Target, a DUF1795 domain-containing protein from Nocardioidaceae: MTTSGTPSLSLAVPRRWATFDDPAPGVALVSRAPTPTPSGFTPELTLRTGPVDAPTLADWRREAMAALALQLDDLEVEDTDEVDLDGEPVGYARFSHLIGGIDVVCDQWAWLRGGIGVTLTGTVARVDYADYADLFEDVAATVRTGGGVSARAPGSAPPAGARW

Starting design, a 66-residue minibinder: MRDFFRSAAARRGYQEVEANESASSPEEMVAEFLELIRSGELGRYPGVFLTRRERELLEEALRRAR

A model of the two together, with the target as the first chain:
Amino acid sequence: MTTSGTPSLSLAVPRRWATFDDPAPGVALVSRAPTPTPSGFTPELTLRTGPVDAPTLADWRREAMAALALQLDDLEVEDTDEVDLDGEPVGYARFSHLIGGIDVVCDQWAWLRGGIGVTLTGTVARVDYADYADLFEDVAATVRTGGGVSARAPGSAPPAGARW
Amino acid sequence: MRDFFRSAAARRGYQEVEANESASSPEEMVAEFLELIRSGELGRYPGVFLTRRERELLEEALRRAR
């Protein structure tokens, strides 16, 4: 078996969400809210991994955003940034597109470690984004990538988690 | 940051989970994307996005299939 000793990934997801593996390409984990919102879309978090041959995080994220424009219906990139999460540079993007006619918004965080890209994507209907954006950010702050240094969580005092 | 959750009550609303890096090769990923496209299920996984290498392989596979 060629389990290469690839380091495990970890994150904290909402306890009430259904969390599972998925056979979709590069998906390491999906966590999905227990019910759709009235919009008809079920909020979800997707953790994806895959090889990245771009030399830097910035190059990778530029190429990835261009690829999204070819893949997704009515893509609109609303924000891109590089942020510091727990001492690591992390690519951030917020973008929207259509899934089954529903306008959805995605928050995506990206880590690049040793030629392996990791993304966490939170997806929700636009009308619900304000209710879920903090949850997505809370989860993103808990992601630990096994290919990088083990994150020592610096002290932080965020507010109590949002209701879900 | 492990201390992002300021209270035990907030921490109780979350569970830690582990996941492993996907073992799929680029060729396997392209084959799965072609199947998702054929079945109309690509939009079901809104967080699944192709890397540049995967996109190049998919474009080549689509060109060969015409």
């Amino acid at each position: 078996m060629t389990t290469s000793g690839t380091p495990s990934l970890s994150l904290a997801v909402p306890r009430r969400w259904a969390t599972f593996d998925d056979p979709a390409p590069g998906v390491a984990l999906v966590s999905r809210a227990p019910t759709p919102t009235p919009s008809g879309f079920t909020p979800e978090l997707t953790l994806r991994t895959g090889p990245v041959d771009a030399p830097t995080l910035a190059d990778w994220r530029r190429e990835a955003m261009a690829a999204l424009a070819l893949q997704l219906d009515d893509l609109e990139v609303e924000d891109t940034d590089e942020v510091d999460l727990d001492g690591e540079p992390v690519g951030y993007a917020r973008f929207s597109h259509l899934i089954g006619g529903i306008d959805v918004v995605c928050d995506q965080w990206a880590w690049l470690r040793g030629g392996i890209g990791v993304t966490l994507t939170g997806t929700v209907a636009r009308v619900d984004y304000a209710d879920y954006a903090d949850l997505f950010e809370d989860v993103a702050a808990t992601v630990r990538t096994g290919g990088g240094v083990s994150a020592r969580a610096p002290g932080s005092a965020p507010p109590a988690g949002a209701r879900w | 940051m492990r201390d992002f959750f300021r209270s035990a009550a907030a921490r109780r609303g979350y569970q830690e989970v582990e996941a492993n890096e996907s073992a799929s090769s680029p060729e396997e990923m392209v084959a799965e994307f072609l199947e998702l496209i054929r079945s109309g299920e690509l939009g079901r996984y809104p967080g699944v996005f192709l890397t540049r290498r995967e996109r190049e392989l998919l474009e080549e596979a689509l060109r060969r299939a015409r």

The binder's strand pairs with the target's edge strand, from Leu9 to Val13. Its second helix rests on target Pro25, while the following loop and third helix reach target Arg48 and the helix around Leu70. All structures and binding changes here are computed predictions, not laboratory measurements.

## Design 1

Q: What happens with G47E and L50I, both in the loop before the binder's third helix?

A: The design underperforms the start in silico. Binder Gly47 lies close to target Thr46, Arg48 and Thr121, and the binder's Leu50 backbone hydrogen-bonds to target Gln71. The variant cannot be placed reliably, and neither change can be blamed alone.

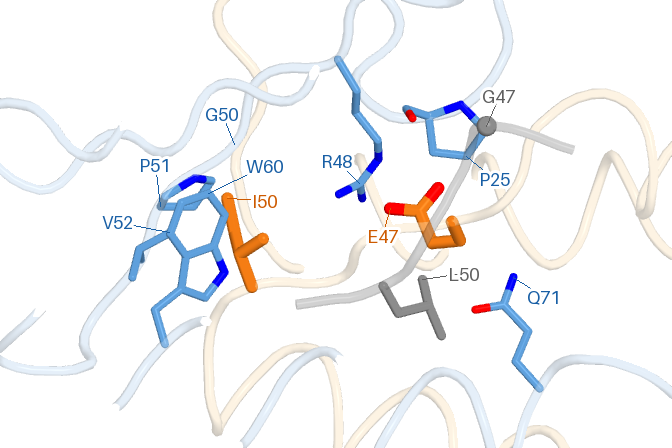
G47E and L50I overlaid on the earlier pose, with old side chains gray, new ones orange and target residues, including Arg48 and Gln71, blue. Here and below, any dashes link polar atoms that lie close in one sampled model; some don't hold up in repeat predictions, and the text doesn't count them.

## Design 2

Q: How does R55F, in the binder's third helix, fare?

A: It is expected to give a far stronger binder and becomes the running best. Arginine lies against target Ala67 and Leu70; phenylalanine covers Leu70 and Gln71, probably suiting this partly nonpolar surface better. The pose shifts too, adding hydrogen bonds to target Arg32 and Pro23 while binder Arg52 loses its salt bridge to target Glu63.

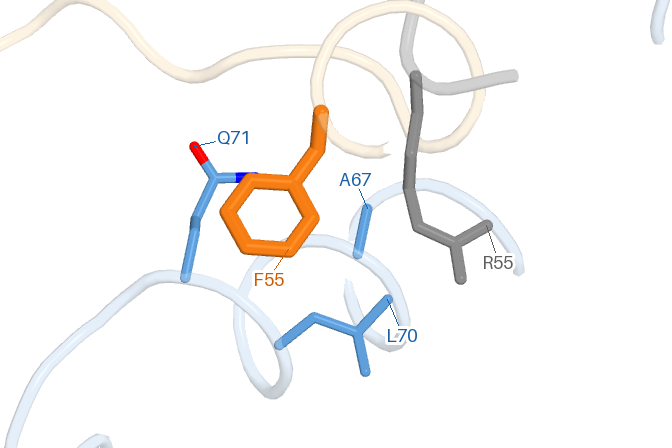
R55F beside target Ala67, Leu70 and Gln71.

## Design 3

Q: What does G47N do in the binder's loop?

A: It is predicted to be harmful. Asparagine hydrogen-bonds to target Thr123, which glycine only grazes, but the binder moves and its Pro46 trades target Phe41 for Ile99. The loop may need glycine's small size or flexibility, which would also fit design 1.

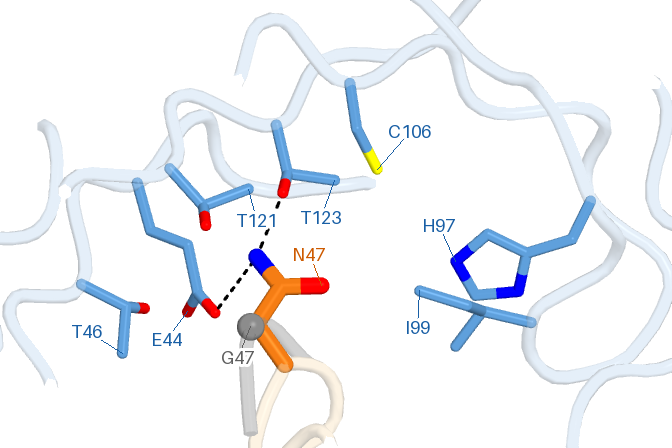
G47N with target Glu44, Thr46, Thr121 and Thr123.

## Design 4

Q: And V17Y, in the binder's strand?

A: A much weaker binder is expected. Valine pairs its backbone with target Leu11 and nestles among Leu11, Val13 and Leu29. With tyrosine, no dependable pose emerges, suggesting that the ring is too large for this hydrophobic patch.

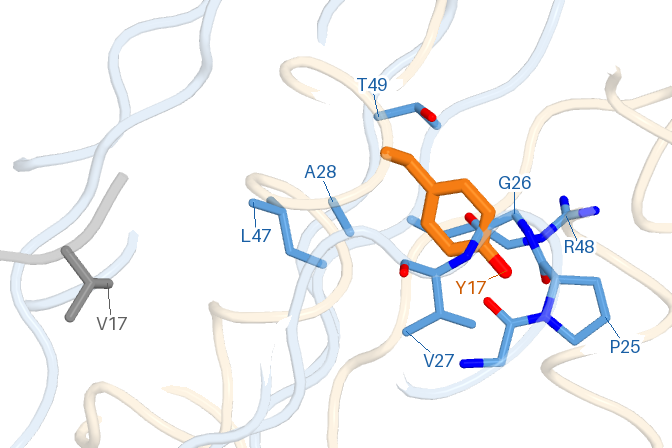
V17Y overlaid on the earlier pose, with target Val27, Ala28 and Leu47.

## Design 5

Q: What follows from reversing a charge in the binder's first helix with R12E?

A: The change is predicted to be harmless, but is not kept. Arginine's backbone hydrogen bond to target Arg15 disappears and glutamate finds no lasting partner, so that bond seems dispensable.

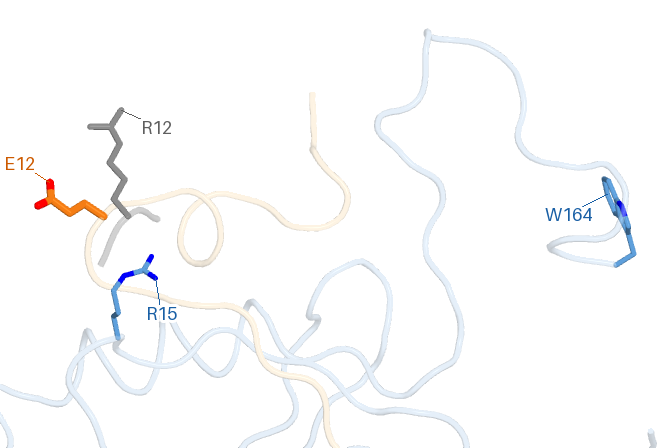
R12E with target Arg15 and Trp164.

## Design 6

Q: How do S22N and A23L fare in the loop after the binder's strand?

A: Together they outperform the running best in silico, and both carry forward. Asparagine keeps serine's backbone bond to target Thr49 and adds hydrogen bonds to target Asp22 and the backbone of Ala24, Gly26 and Val27. Leucine reaches target Thr49, Gly50 and Ile116, where alanine has no stable contact. Either change could account for the gain.

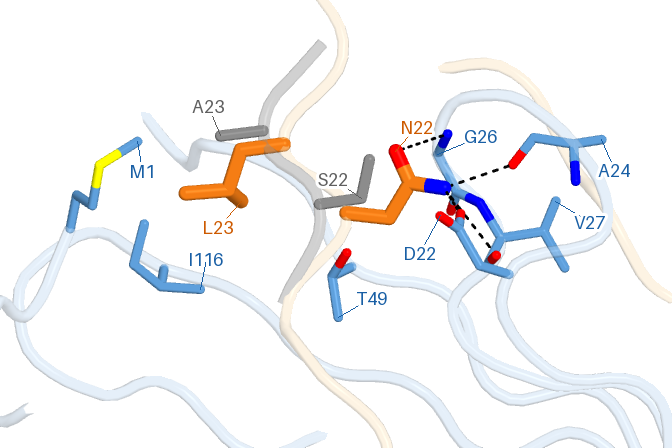
S22N and A23L with target Asp22, Gly26, Val27, Thr49 and Ile116.

## Design 7

Q: What about E21R and P46A, in separate binder loops?

A: This design is expected to be a weaker binder. Binder position 21 only skims the target with either side chain. Alanine keeps proline's contact with target Phe41 and adds Thr123, while binder Asn22 loses its bonds to target Ala24 and Gly26. That loss may matter, but cannot be assigned to either change.

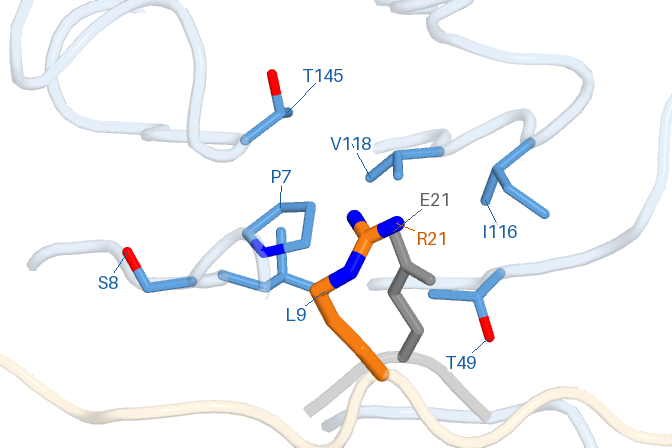
E21R near target Pro7, Leu9, Ile116 and Thr145.

## Design 8

Q: What is the effect of Y14R in the binder's strand?

A: It is predicted to be very harmful. Tyrosine lies across target Ala12, Val13, Pro14 and Val139 and hydrogen-bonds to Asp138. Arginine could in principle pair with that aspartate, yet the variant has no reliable pose, so the ring's packing probably matters.

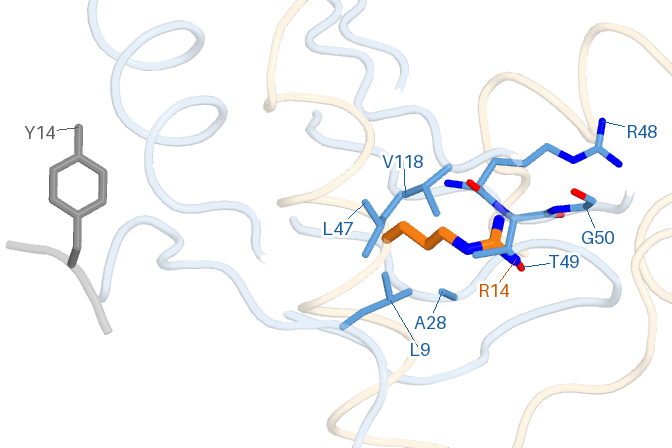
Y14R overlaid on the earlier pose, with target Leu9, Ala28 and Leu47.

## Design 9

Q: Where do A10V, in the binder's first helix, and Q15I, in its strand, lead?

A: Predicted binding is about the same, and neither is kept. Binder position 10 stays peripheral. Isoleucine loses glutamine's packing against target Arg15 but preserves the bond to Val13, which runs between backbones.

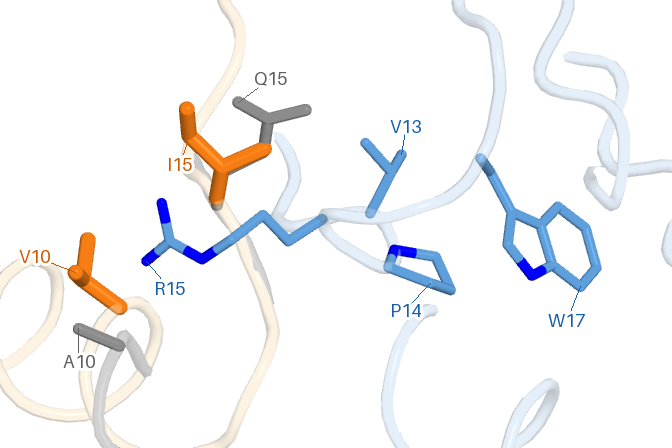
A10V and Q15I with target Val13, Pro14 and Arg15.

## Design 10

Q: How does the binder's loop respond to P46V?

A: The design ties the running best in silico and is set aside. Valine touches target Phe41 and Glu44 as proline does, and adds Ile99 and Thr123. Losses elsewhere, including binder Asn22's hold on target Gly26, may offset this.

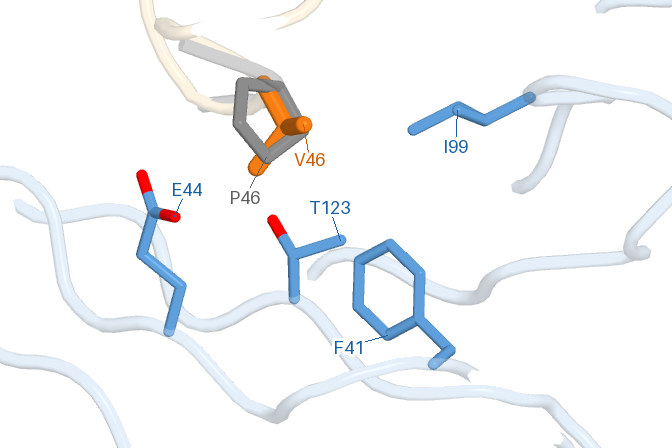
P46V with target Phe41, Glu44, Ile99 and Thr123.

## Design 11

Q: What does V48Y do in the same loop?

A: It underperforms badly in silico. Valine rests on target Val27, and tyrosine also reaches Ala24. However, the pose shifts, and binder Arg44 and Tyr45 lose their bonds to target Arg32 and Pro23. The larger ring plausibly displaces the loop.

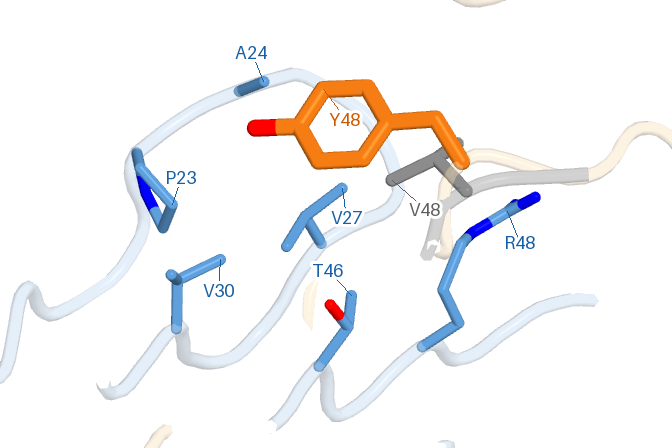
V48Y with target Pro23, Ala24 and Val27.

## Design 12

Q: What comes of removing a charge from the binder's strand with E16Q?

A: The predicted effect is neutral, and the running best stands. Both side chains merely brush target Ser10, Leu11 and Ala12, so the charge appears to contribute little.

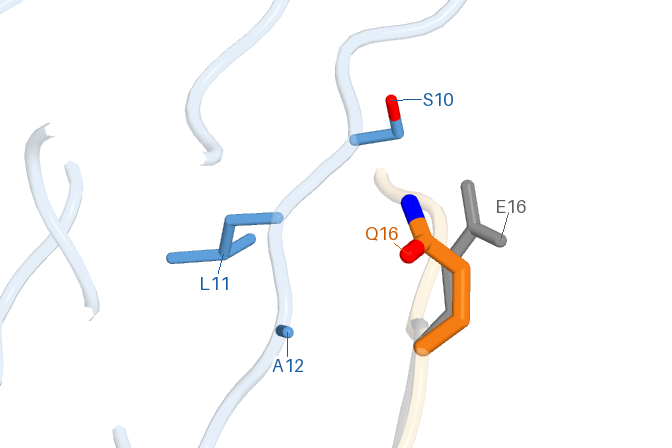
E16Q beside target Ser10, Leu11 and Ala12.

## Design 13

Q: And the same swap, E54Q, in the binder's third helix?

A: Here a weaker binder is expected. Glutamate forms a salt bridge with target Arg48, whereas glutamine makes no persistent contact and the binder shifts. This charge probably matters because it has a partner.

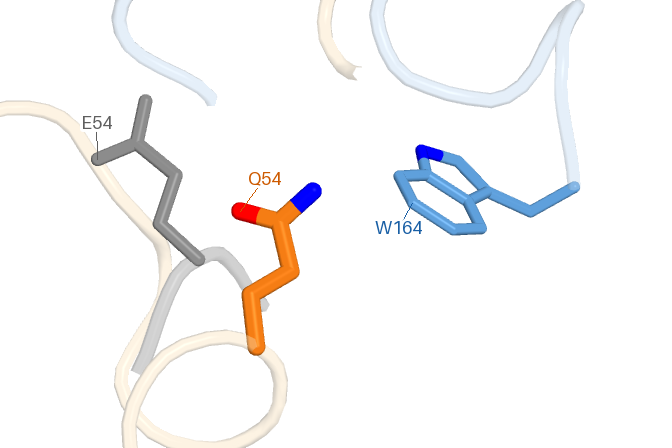
E54Q, with the old binder overlaid on the new pose and target Trp164 drawn.

## Design 14

Q: How does N22V fare in the loop after the binder's strand?

A: It is predicted to be harmless, though asparagine is retained. Valine gives up asparagine's hydrogen bonds to the target loop but still touches target Asp22, Gly26 and Val27 and keeps the backbone bond to Thr49. This hints that design 6 owes more to packing, perhaps by binder Leu23, than to its added hydrogen bonds.

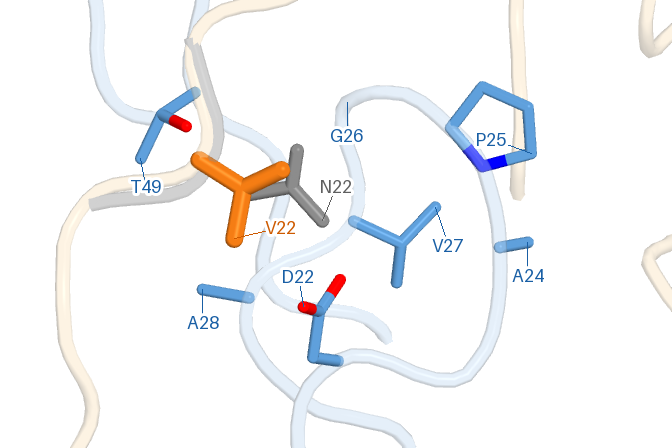
N22V with target Asp22, Gly26, Val27 and Thr49.

## Design 15

Q: What happens with L50Q, just before the binder's third helix?

A: The design is expected to be a far weaker binder. Leucine's backbone bond to target Gln71 is lost, and glutamine sits against target Gly50, Trp60 and Gly117 in an altered pose. Leucine may help position the loop, though a backbone bond alone does not explain a side-chain preference.

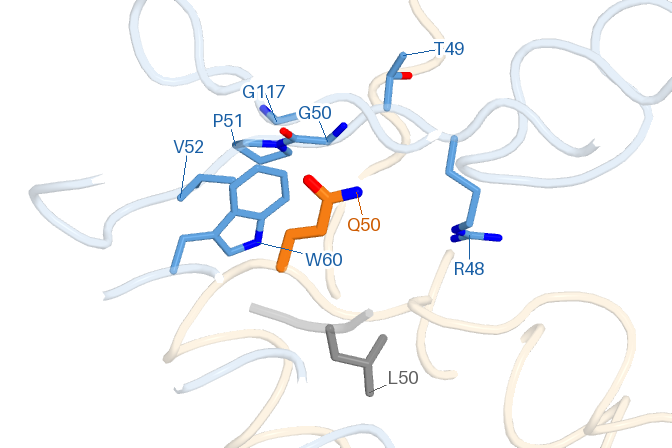
L50Q near target Gly50, Trp60 and Gly117, with the old binder overlaid on the new pose.

## Design 16

Q: What do R6D and R52K do in the binder's first and third helices?

A: The pair underperforms in silico. Binder position 6 has no stable target contact either way, and lysine, like arginine, only grazes target Ala67 and Leu70. The contacts do not explain this result.

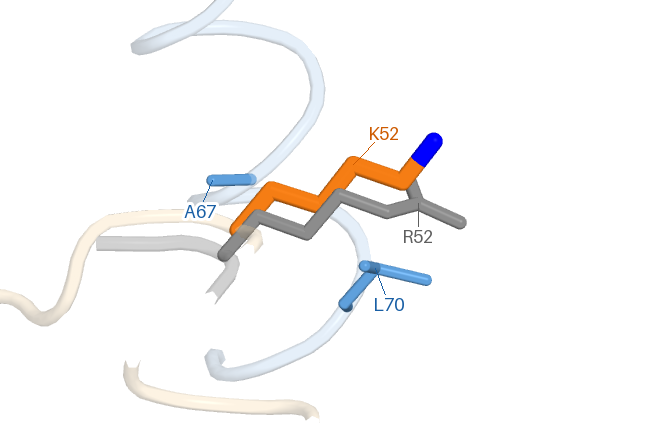
R52K beside target Ala67 and Leu70.

## Design 17

Q: How does E32F, in the binder's second helix, fare?

A: It is predicted to be helpful and joins the running best. Glutamate touches target Pro25, while phenylalanine covers both Ala24 and Pro25. An aromatic face likely suits these nonpolar residues better than a charged group does.

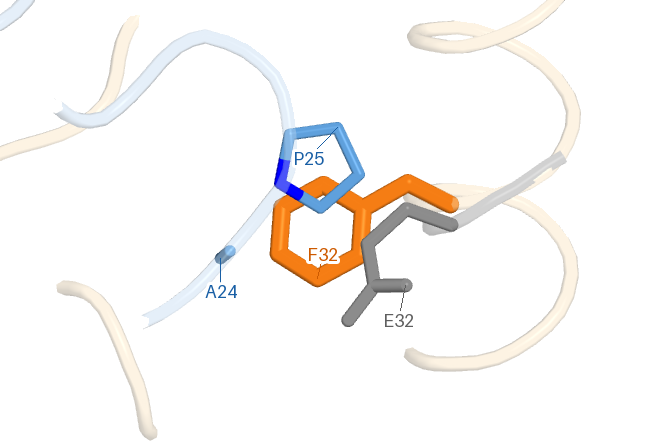
E32F beside target Ala24 and Pro25.

## What this target wants

Design 17 ranks best overall. It carries S22N, A23L, E32F and R55F and is expected to be a far stronger binder than the start.

Its sequence: MRDFFRSAAARRGYQEVEANENLSSPEEMVAFFLELIRSGELGRYPGVFLTRREFELLEEALRRAR

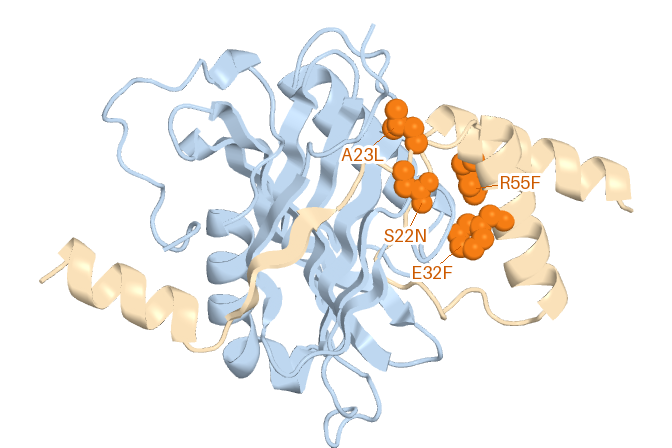
The final complex, with the target pale blue, the binder pale orange and side chains that differ from the start as orange spheres.

The predictions favor a binder strand paired with the target's edge, anchored by aromatic Tyr14 and compact, hydrophobic Val17. They favor phenylalanine at binder positions 32 and 55, over target Pro25 and Leu70 respectively, and a negative charge at binder position 54 facing target Arg48. After the strand, binder Leu23 does well alongside either asparagine or valine at 22.

In the binder's later loop, the predictions favor keeping Gly47, Val48 and Leu50, while position 46 accepts proline or valine. Binder positions 10, 12, 15 and 16 tolerate the changes tried. The changes to avoid, by these predictions, are added bulk at 17, 47 or 48, arginine at 14, and glutamine at 50 or 54.